An arginine on a loop of the target, a Bacillota 8-oxo-dGTP diphosphatase, was the most distinctive residue of this site. It sat beside two aspartates and faced both CDR2 and CDR3 of the starting nanobody. All structures and changes in binding described here were computed, not measured.

Target sequence: MAAVEQAVFTTLCMVSDQAGRILVQERIGTAWDGLAFPGGHVESGESFVESVIREVWEETGYQIKTPSLCGIKQFSMENGGRYVILLFKSDRFEGHLQSSPEGRVFWLKRSRIKEYPLARDLDLMLELFESEDKSEFYYAPDGSCRLL

Starting nanobody: EVQLVESGGGLVQPGGSLRLSCAASGFDFNYFFISWVRQAPGKGLEWIGRIIGTYSPLYNPSLKSLVTISRDNSKNTLYLQMNSLRAEDTATYYCAKEKGYMYRSDKFIKQLAYWGQGTTVTVSS

Co-folded model of the target and the binder:
């Protein structure tokens, strides 16, 4: 019988347009938190796809279409469970852009992203969003990390 | 035992260049984030950038034009190349290793758990 462990499931979504831009969120009140993508916790009973659609709508006002799972980031929590981030991307959306209490959202040319402070690990997560041959950003319990 | 030893500091004239080194031991150099951080006299810590493995470094955008981070895996050594140095670049420069798992912290510096002793750079005429 397989081992059972506690986990927290979350989502994160890279939303892109046809002009080479990606949708980014700037956290309120800090220069070093940096840019992030929309996302959040998966709710009880919610599918992962439903979760990412709901989070993007709540945080940005866009209703994304056909989100595609492109990778997973995971690490061990201090209590021994796993924290799992499901990485989605989408280039189809409807609606109009609105910021949320979590921060200002705006379109940014992908080529300019490193002109801004980035949220922790976003630089390496971009390898997963944009890579054809990697699917996991893994922190092992000893603190080492790898892209697999 | 995790050890990080910085070297290469010293006195340099304005406009000059300097390469700092960080020798790492006690952990697998390829699999942990290592950052450069500096502290000017009487000021707080300023994060310069970080690197892991063979991936491109991530830089503080305000310093990106002044510095280059690189590594030599055969020597377990991290480098900070600094060019066109100015008096305001006078500081103690540290390398530091991250804990390796995510805390709910919005600061790169707060993730750093193991620090070297630092190497001092003075930019003066």
């Amino acid at each position: 019988m397989a081992a059972v462990e506690q986990a927290v499931f979350t989502t994160l979504c890279m939303v892109s347009d046809q002009a080479g831009r990606i949708l980014v969120q700037e956290r309120i009140g800090t220069a070093w938190d940096g840019l992030a993508f929309p996302g959040g916790h998966v709710e009880s009973g919610e599918s992962f796809v439903e979760s990412v659609i709901r989070e993007v709508w709540e945080e940005t006002g866009y209703q994304i279409k056909t989100p595609s799972l492109c990778g997973i980031k995971q690490f061990s929590m201090e209590n021994g469970g796993r924290y799992v981030i499901l990485l989605f991307k989408s280039d189809r959306f409807e609606g109009h852009l609105q910021s949320s209490p979590e921060g200002r959202v705006f379109w940014l040319k992908r080529s300019r992203i490193k002109e801004y402070p980035l949220a922790r690990d976003l630089d390496l997560m971009l390898e997963l969003f944009e890579s054809e041959d990697k699917s996991e950003f893994y922190y092992a319990p000893d603190g080492s990390c790898r892209l697999l | 035992e995790v050890q990080l030893v910085e070297s290469g500091g010293g006195l340099v004239q304005p406009g000059g260049s300097l390469r700092l080194s960080c020798a790492a031991s006690g952990f697998d150099f390829n699999y942990f984030f290592i950052s450069w951080v500096r502290q000017a006299p009487g000021k707080g810590l300023e994060w310069i950038g970080r690197i892991i493995g063979t991936y491109s470094p991530l830089y503080n955008p305000s310093l990106k034009s002044l510095v280059t981070i690189s590594r030599d895996n055969s020597k377990n050594t991290l480098y900070l190349q600094m060019n066109s140095l100015r008096a305001e670049d006078t500081a103690t420069y540290y390398c530091a290793k991250e804990k390796g798992y995510m805390y709910r912290s919005d600061k790169f510096i707060k993730q750093l758990a193991y620090w070297g002793q630092g190497t001092t750079v003075t930019v003066s005429s």

Numbering runs sequentially along each chain, with no antibody scheme, which makes that arginine R120. Each step was built on the best design so far, called the template.

Step 1, R50Y+K107Q, was predicted to be strongly destabilizing for binding. R50 in CDR2 had formed salt bridges with target D121 and D123, despite lying near R120, while K107 in CDR3 only grazed target W32. The variant could not be placed reliably, so losing the bridges was only a plausible cause.

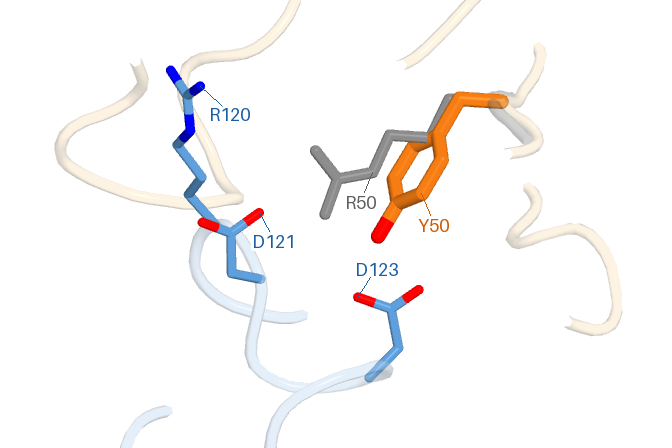
R50Y laid onto the template's pose, with the old side chain in gray, the new one in orange and target R120, D121 and D123 in blue. Dashes in these pictures mark polar contacts in a single prediction; a bond that most other predictions lack is treated as absent in the text.

With step 2, F32L+F33L+G100F+Y103M, recognition was expected to deteriorate sharply. In CDR1, F32 had rested on target D142, G143 and S144, and F33 on L124, Y139 and C145. No dependable pose emerged. Leucines may have covered those surfaces poorly, or a ring replacing glycine may have crowded CDR3.

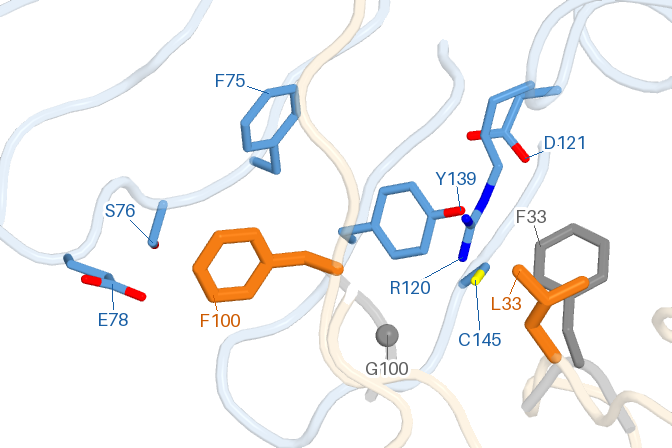
F33L and G100F, with target F75, R120, Y139 and C145.

In step 3, L58V+Y101T, predicted binding went far down. Binder L58 had leaned on target L118 and D123, and Y101 on F75 and E78. Both replacements were shorter and branched near the backbone, so they may have lacked reach, but the modelled complex was too uncertain to tell.

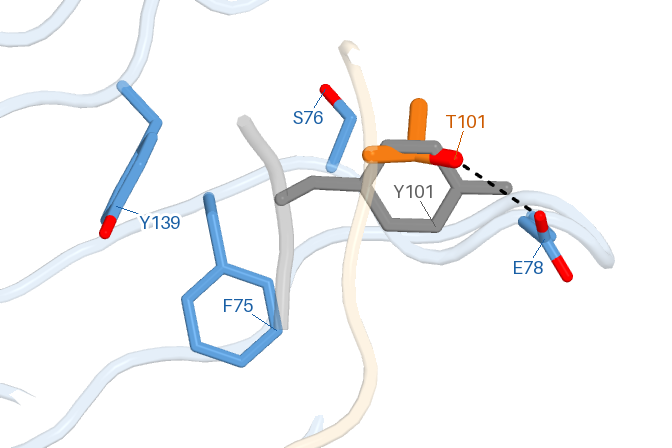
Y101T, with target F75, S76, E78 and Y139.

Step 4, Y103K+Q111Y, seemed to hurt modelled binding badly. Binder Y103 had no consistent partner, whereas Q111 lay against target R120 and hydrogen-bonded to it. Losing that bond or adding positive charge could have mattered, though there was no trustworthy pose to check.

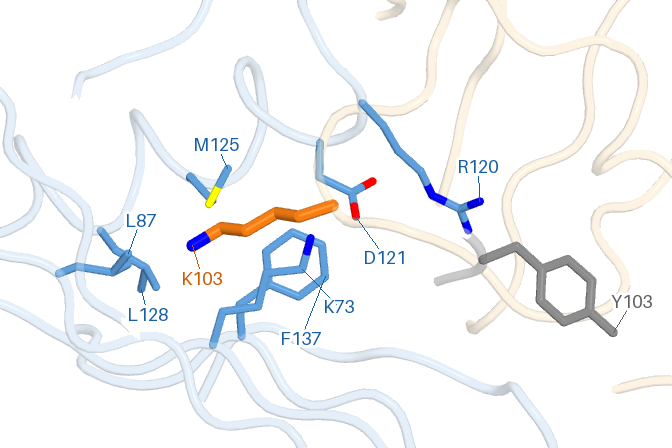
Y103K laid onto the template's pose, with target K73, R120, D121 and F137.

The computed verdict on step 5, F32R+L58Y, was strongly destabilizing. It put a charge where binder F32 had covered target D142 to S144, and a bulky ring where L58 had met L118 and D123. The binding geometry became uncertain, and neither edit could be blamed alone.

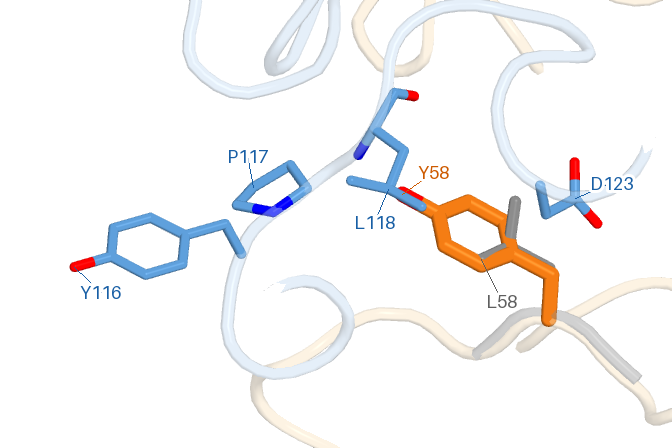
L58Y laid onto the template's pose, with target Y116, P117, L118 and D123.

Under step 6, Y31R+Y103W+D106T+F108V, recognition was predicted to fall steeply. The binder gave up the Y31 ring against target S144 and R146, and the F108 ring against R120. Those losses were reasonable suspects, but four edits and no credible pose left the cause open.

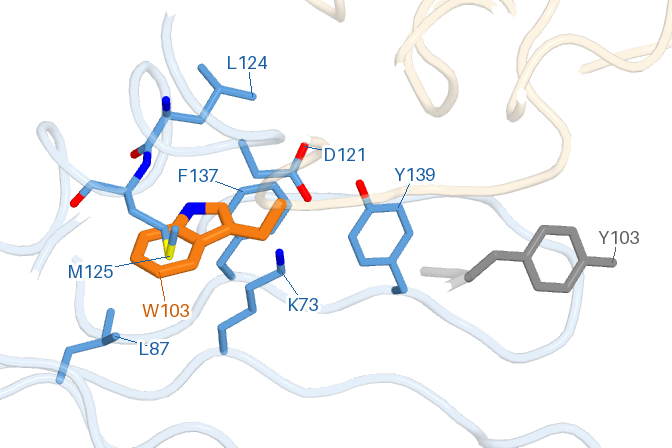
Y103W laid onto the template's pose, with target K73, L124, F137 and Y139.

For step 7, Y31E alone, computed binding dropped a long way. Besides touching target S144 and R146, Y31 had shared a backbone-to-backbone hydrogen bond with C145. Glutamate could in principle have paired with R146, yet the variant found no convincing placement. With both charged replacements faring badly, the site probably preferred a ring.

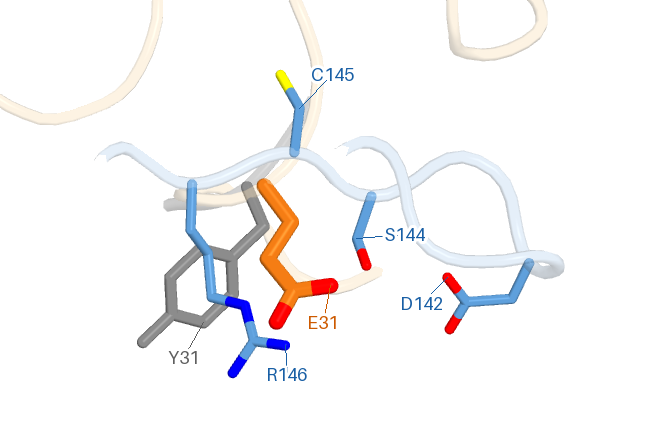
Y31E laid onto the template's pose, with target S144, C145 and R146.

Step 8, M102N, appeared to help predicted binding greatly and became the template. M102 in CDR3 had lain against target F75, whereas asparagine merely brushed R120. Binder Y101 gained contact with target R120 and D106 with W32, while W47 left W32 and L58 left L118. Since asparagine itself touched so little, the benefit probably came from CDR3 settling differently.

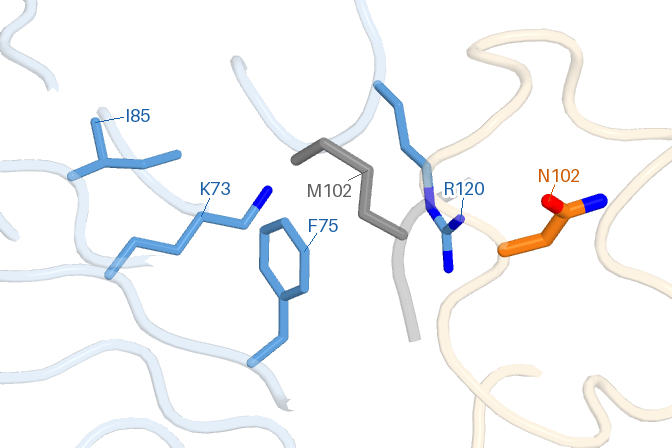
M102N, with target K73, F75, I85 and R120.

Step 9, Y101W, was modelled as destabilizing for binding. In the new template, Y101 nestled among target K73, F75, R120 and Y139 and hydrogen-bonded to K73. Tryptophan held no lasting contact, which suggested that it was too large for this niche.

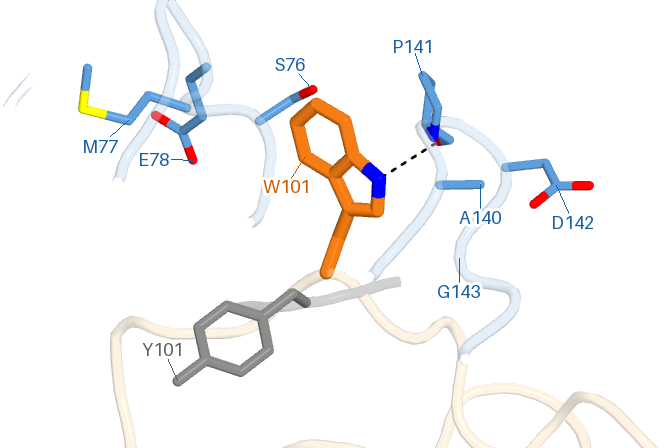
Y101W, with target S76, E78, P141 and D142.

With step 10, Y55V, recognition was expected to weaken. Y55 in CDR2 had spanned target L124, E127 and L147, but valine reached only L124. Bridging from the helix to the strand apparently took a longer, broader side chain.

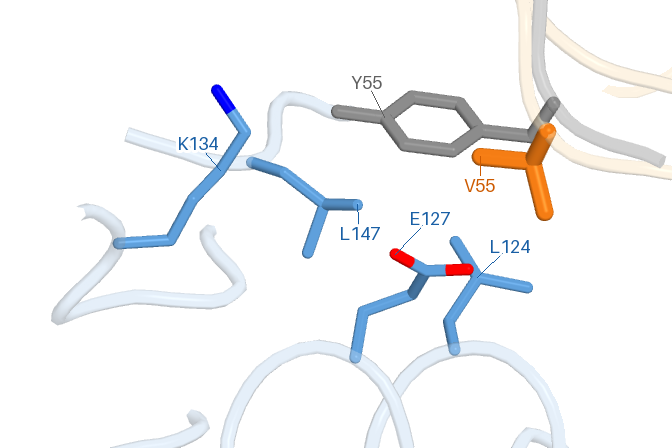
Y55V, with target L124, E127, K134 and L147.

In step 11, F108Y, predicted binding stayed about where it was, and the template was kept. Either ring lay against target R120, so the added hydroxyl seemed to offer little in this background.

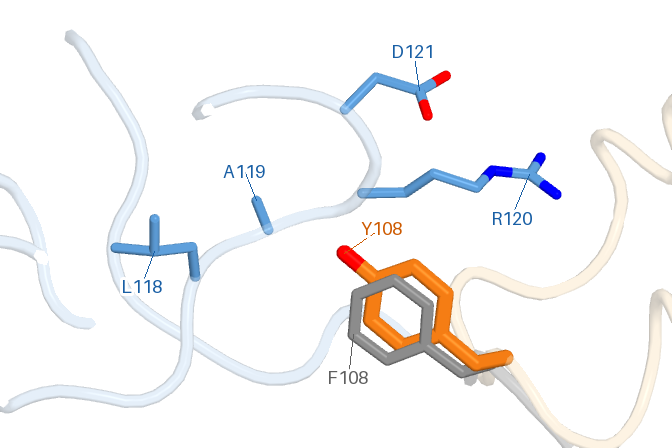
F108Y, with target L118, A119, R120 and D121.

Step 12, N102D+F108E, seemed to help modelled binding and was carried forward. Binder E108 replaced the ring contact with a salt bridge to target R120, although Q111 lost its hydrogen bond to that arginine. D102 had no regular partner. Extra negative charge near R120 was a sensible explanation, but neither edit was tested alone.

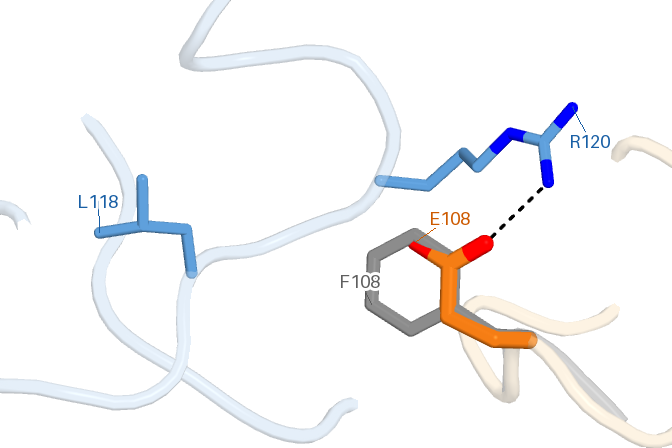
F108E, with target L118 and R120.

The prediction for step 13, G100P+D106E+K107S+E108Y, was stabilizing, and it became the template. Binder P100 pressed against target D142 and G143, where glycine had only skimmed G143. E106 touched target A31 in place of W32 and R120, and S107 gave up the lysine's salt bridge to D33. Y108 traded the bridge to R120 for contact with W32 and R120 and a hydrogen bond to the D121 backbone.

Binder Y101, Q111 and the backbone of D102 also gained hydrogen bonds to target R120, and binder R50 no longer sat close to its like charge. Proline restricts backbone motion and may have helped shape CDR3 around the arginine, but the credit belonged to the whole set.

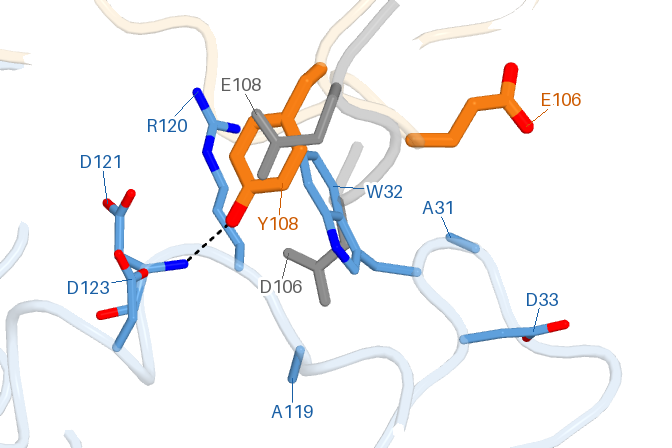
E108Y and D106E, with target A31, W32, R120 and D121.

Under step 14, F33W+P100E, recognition was predicted to deteriorate. Binder W33 kept the contacts with target L124, Y139 and C145 and even added a hydrogen bond to Y139. E100, however, made only glancing contact with target P141 to G143. Losing proline may have outweighed the new bond, or tryptophan may have carried its own cost.

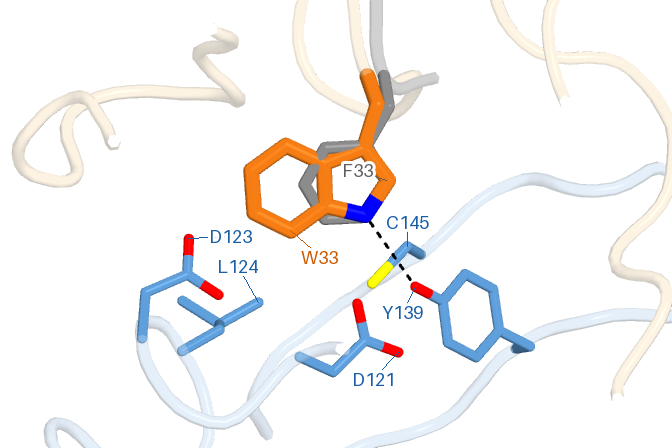
F33W, with target L124, Y139 and C145.

In step 15, F32H+P100H, computed binding went down steeply. Binder H32 still covered target D142 to S144, but H100 hardly reached that turn. The hydrogen bonds from binder Y101 and D102 to target R120 vanished, as did that from Y108 to D121. This suggested a wider shift of CDR3, which a salt bridge from binder E98 to R120 did not offset.

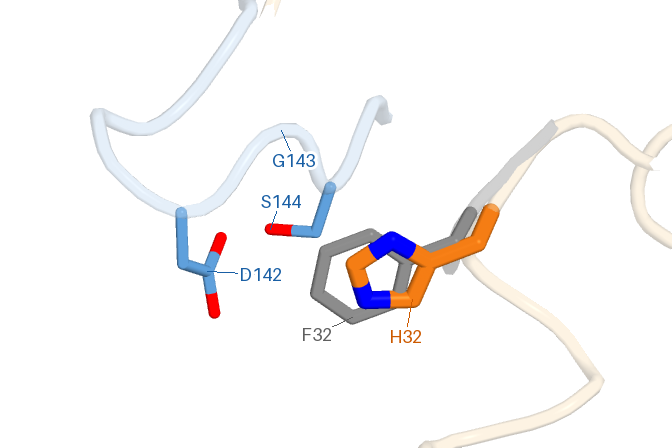
F32H, with target D142, G143 and S144.

Step 16, Y101F+E106Y, looked very harmful to predicted binding. Binder F101 stayed against target F75, R120 and Y139 but, lacking a hydroxyl, lost the hydrogen bonds to K73 and R120. Those made by binder D102 and Y108 went too. Y106 still touched target A31, making the missing hydroxyl the likelier cause, though it was not isolated.

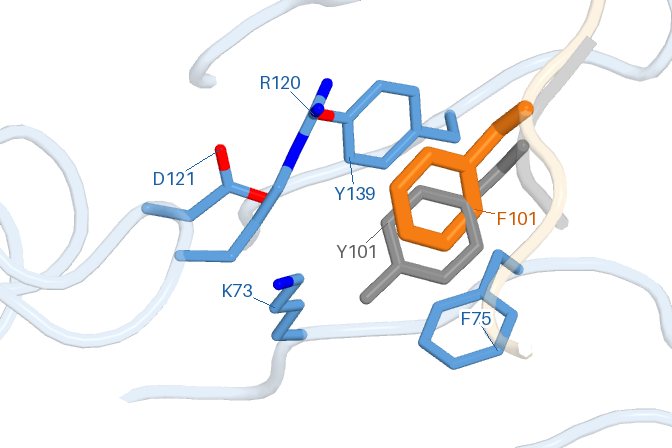
Y101F, with target K73, F75, R120 and Y139.

Step 17, I52L, was computed to be roughly neutral and was not kept. This CDR2 position retained target C145 and added L124, while binder F33 picked up F137. The extra contact brought no evident benefit.

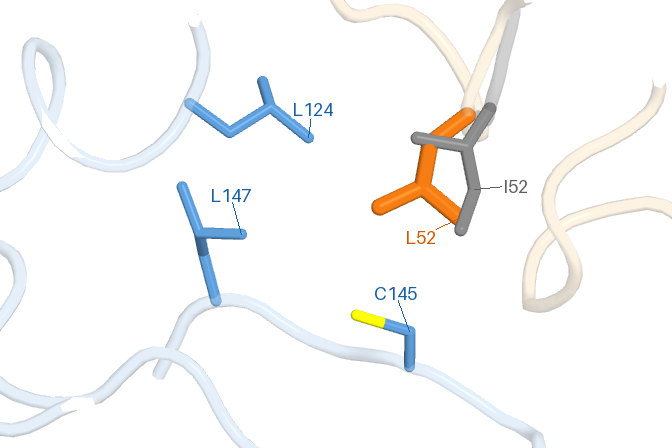
I52L, with target L124, C145 and L147.

With step 18, P57A+P100A+S107D+Y108E, recognition was expected to worsen greatly. Binder positions 57 and 107 remained peripheral, and A100 only brushed the turn that proline had pressed on. E108 regained its salt bridge to target R120, but binder Y101, D102 and Q111 lost their hydrogen bonds to it. The same glutamate had been part of a gain in step 12, so its value probably depended on the surrounding loop.

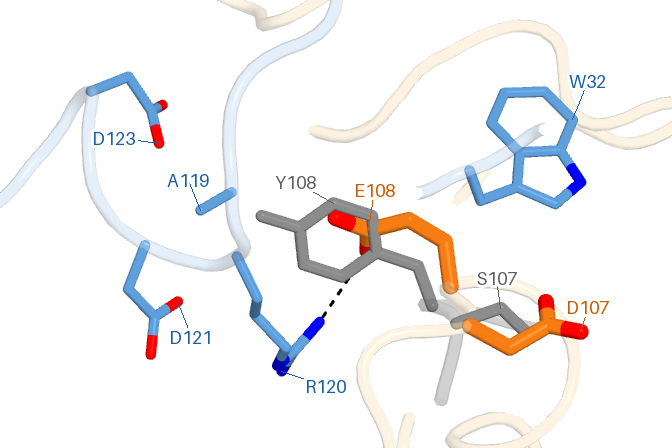
Y108E and S107D, with target W32, R120, D121 and D123.

The best design overall was the template from step 13, predicted to bind far better than the start. Its net edits, all in CDR3, were G100P+M102D+D106E+K107S+F108Y.

Final sequence: EVQLVESGGGLVQPGGSLRLSCAASGFDFNYFFISWVRQAPGKGLEWIGRIIGTYSPLYNPSLKSLVTISRDNSKNTLYLQMNSLRAEDTATYYCAKEKPYDYRSESYIKQLAYWGQGTTVTVSS

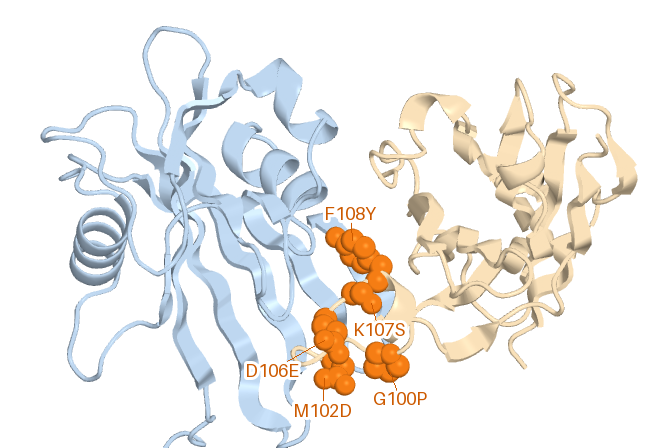
The whole final complex, with the target in pale blue, the binder in pale orange and the side chains that differ from the start as orange spheres.

Against this target, the predictions favored a CDR3 that surrounded R120 with rings and hydrogen bonds. On the binder, that meant tyrosine at 101 reaching both K73 and R120, a small polar or acidic residue at 102, and P100, Y108 and Q111 in combination. The rest of the favored interface rested on aromatics at 31 to 33 along the target's Y139 to R146 stretch, R50 opposite D121 and D123, and Y55 across L124, E127 and L147, with either isoleucine or leucine at 52.

Single edits argued against methionine at 102, tryptophan at 101, valine at 55 and glutamate at 31. Combined edits argued, less directly, against removing R50, P100 or the Y101 hydroxyl, and against accepting a salt bridge to R120 at the cost of the wider hydrogen-bond network around it.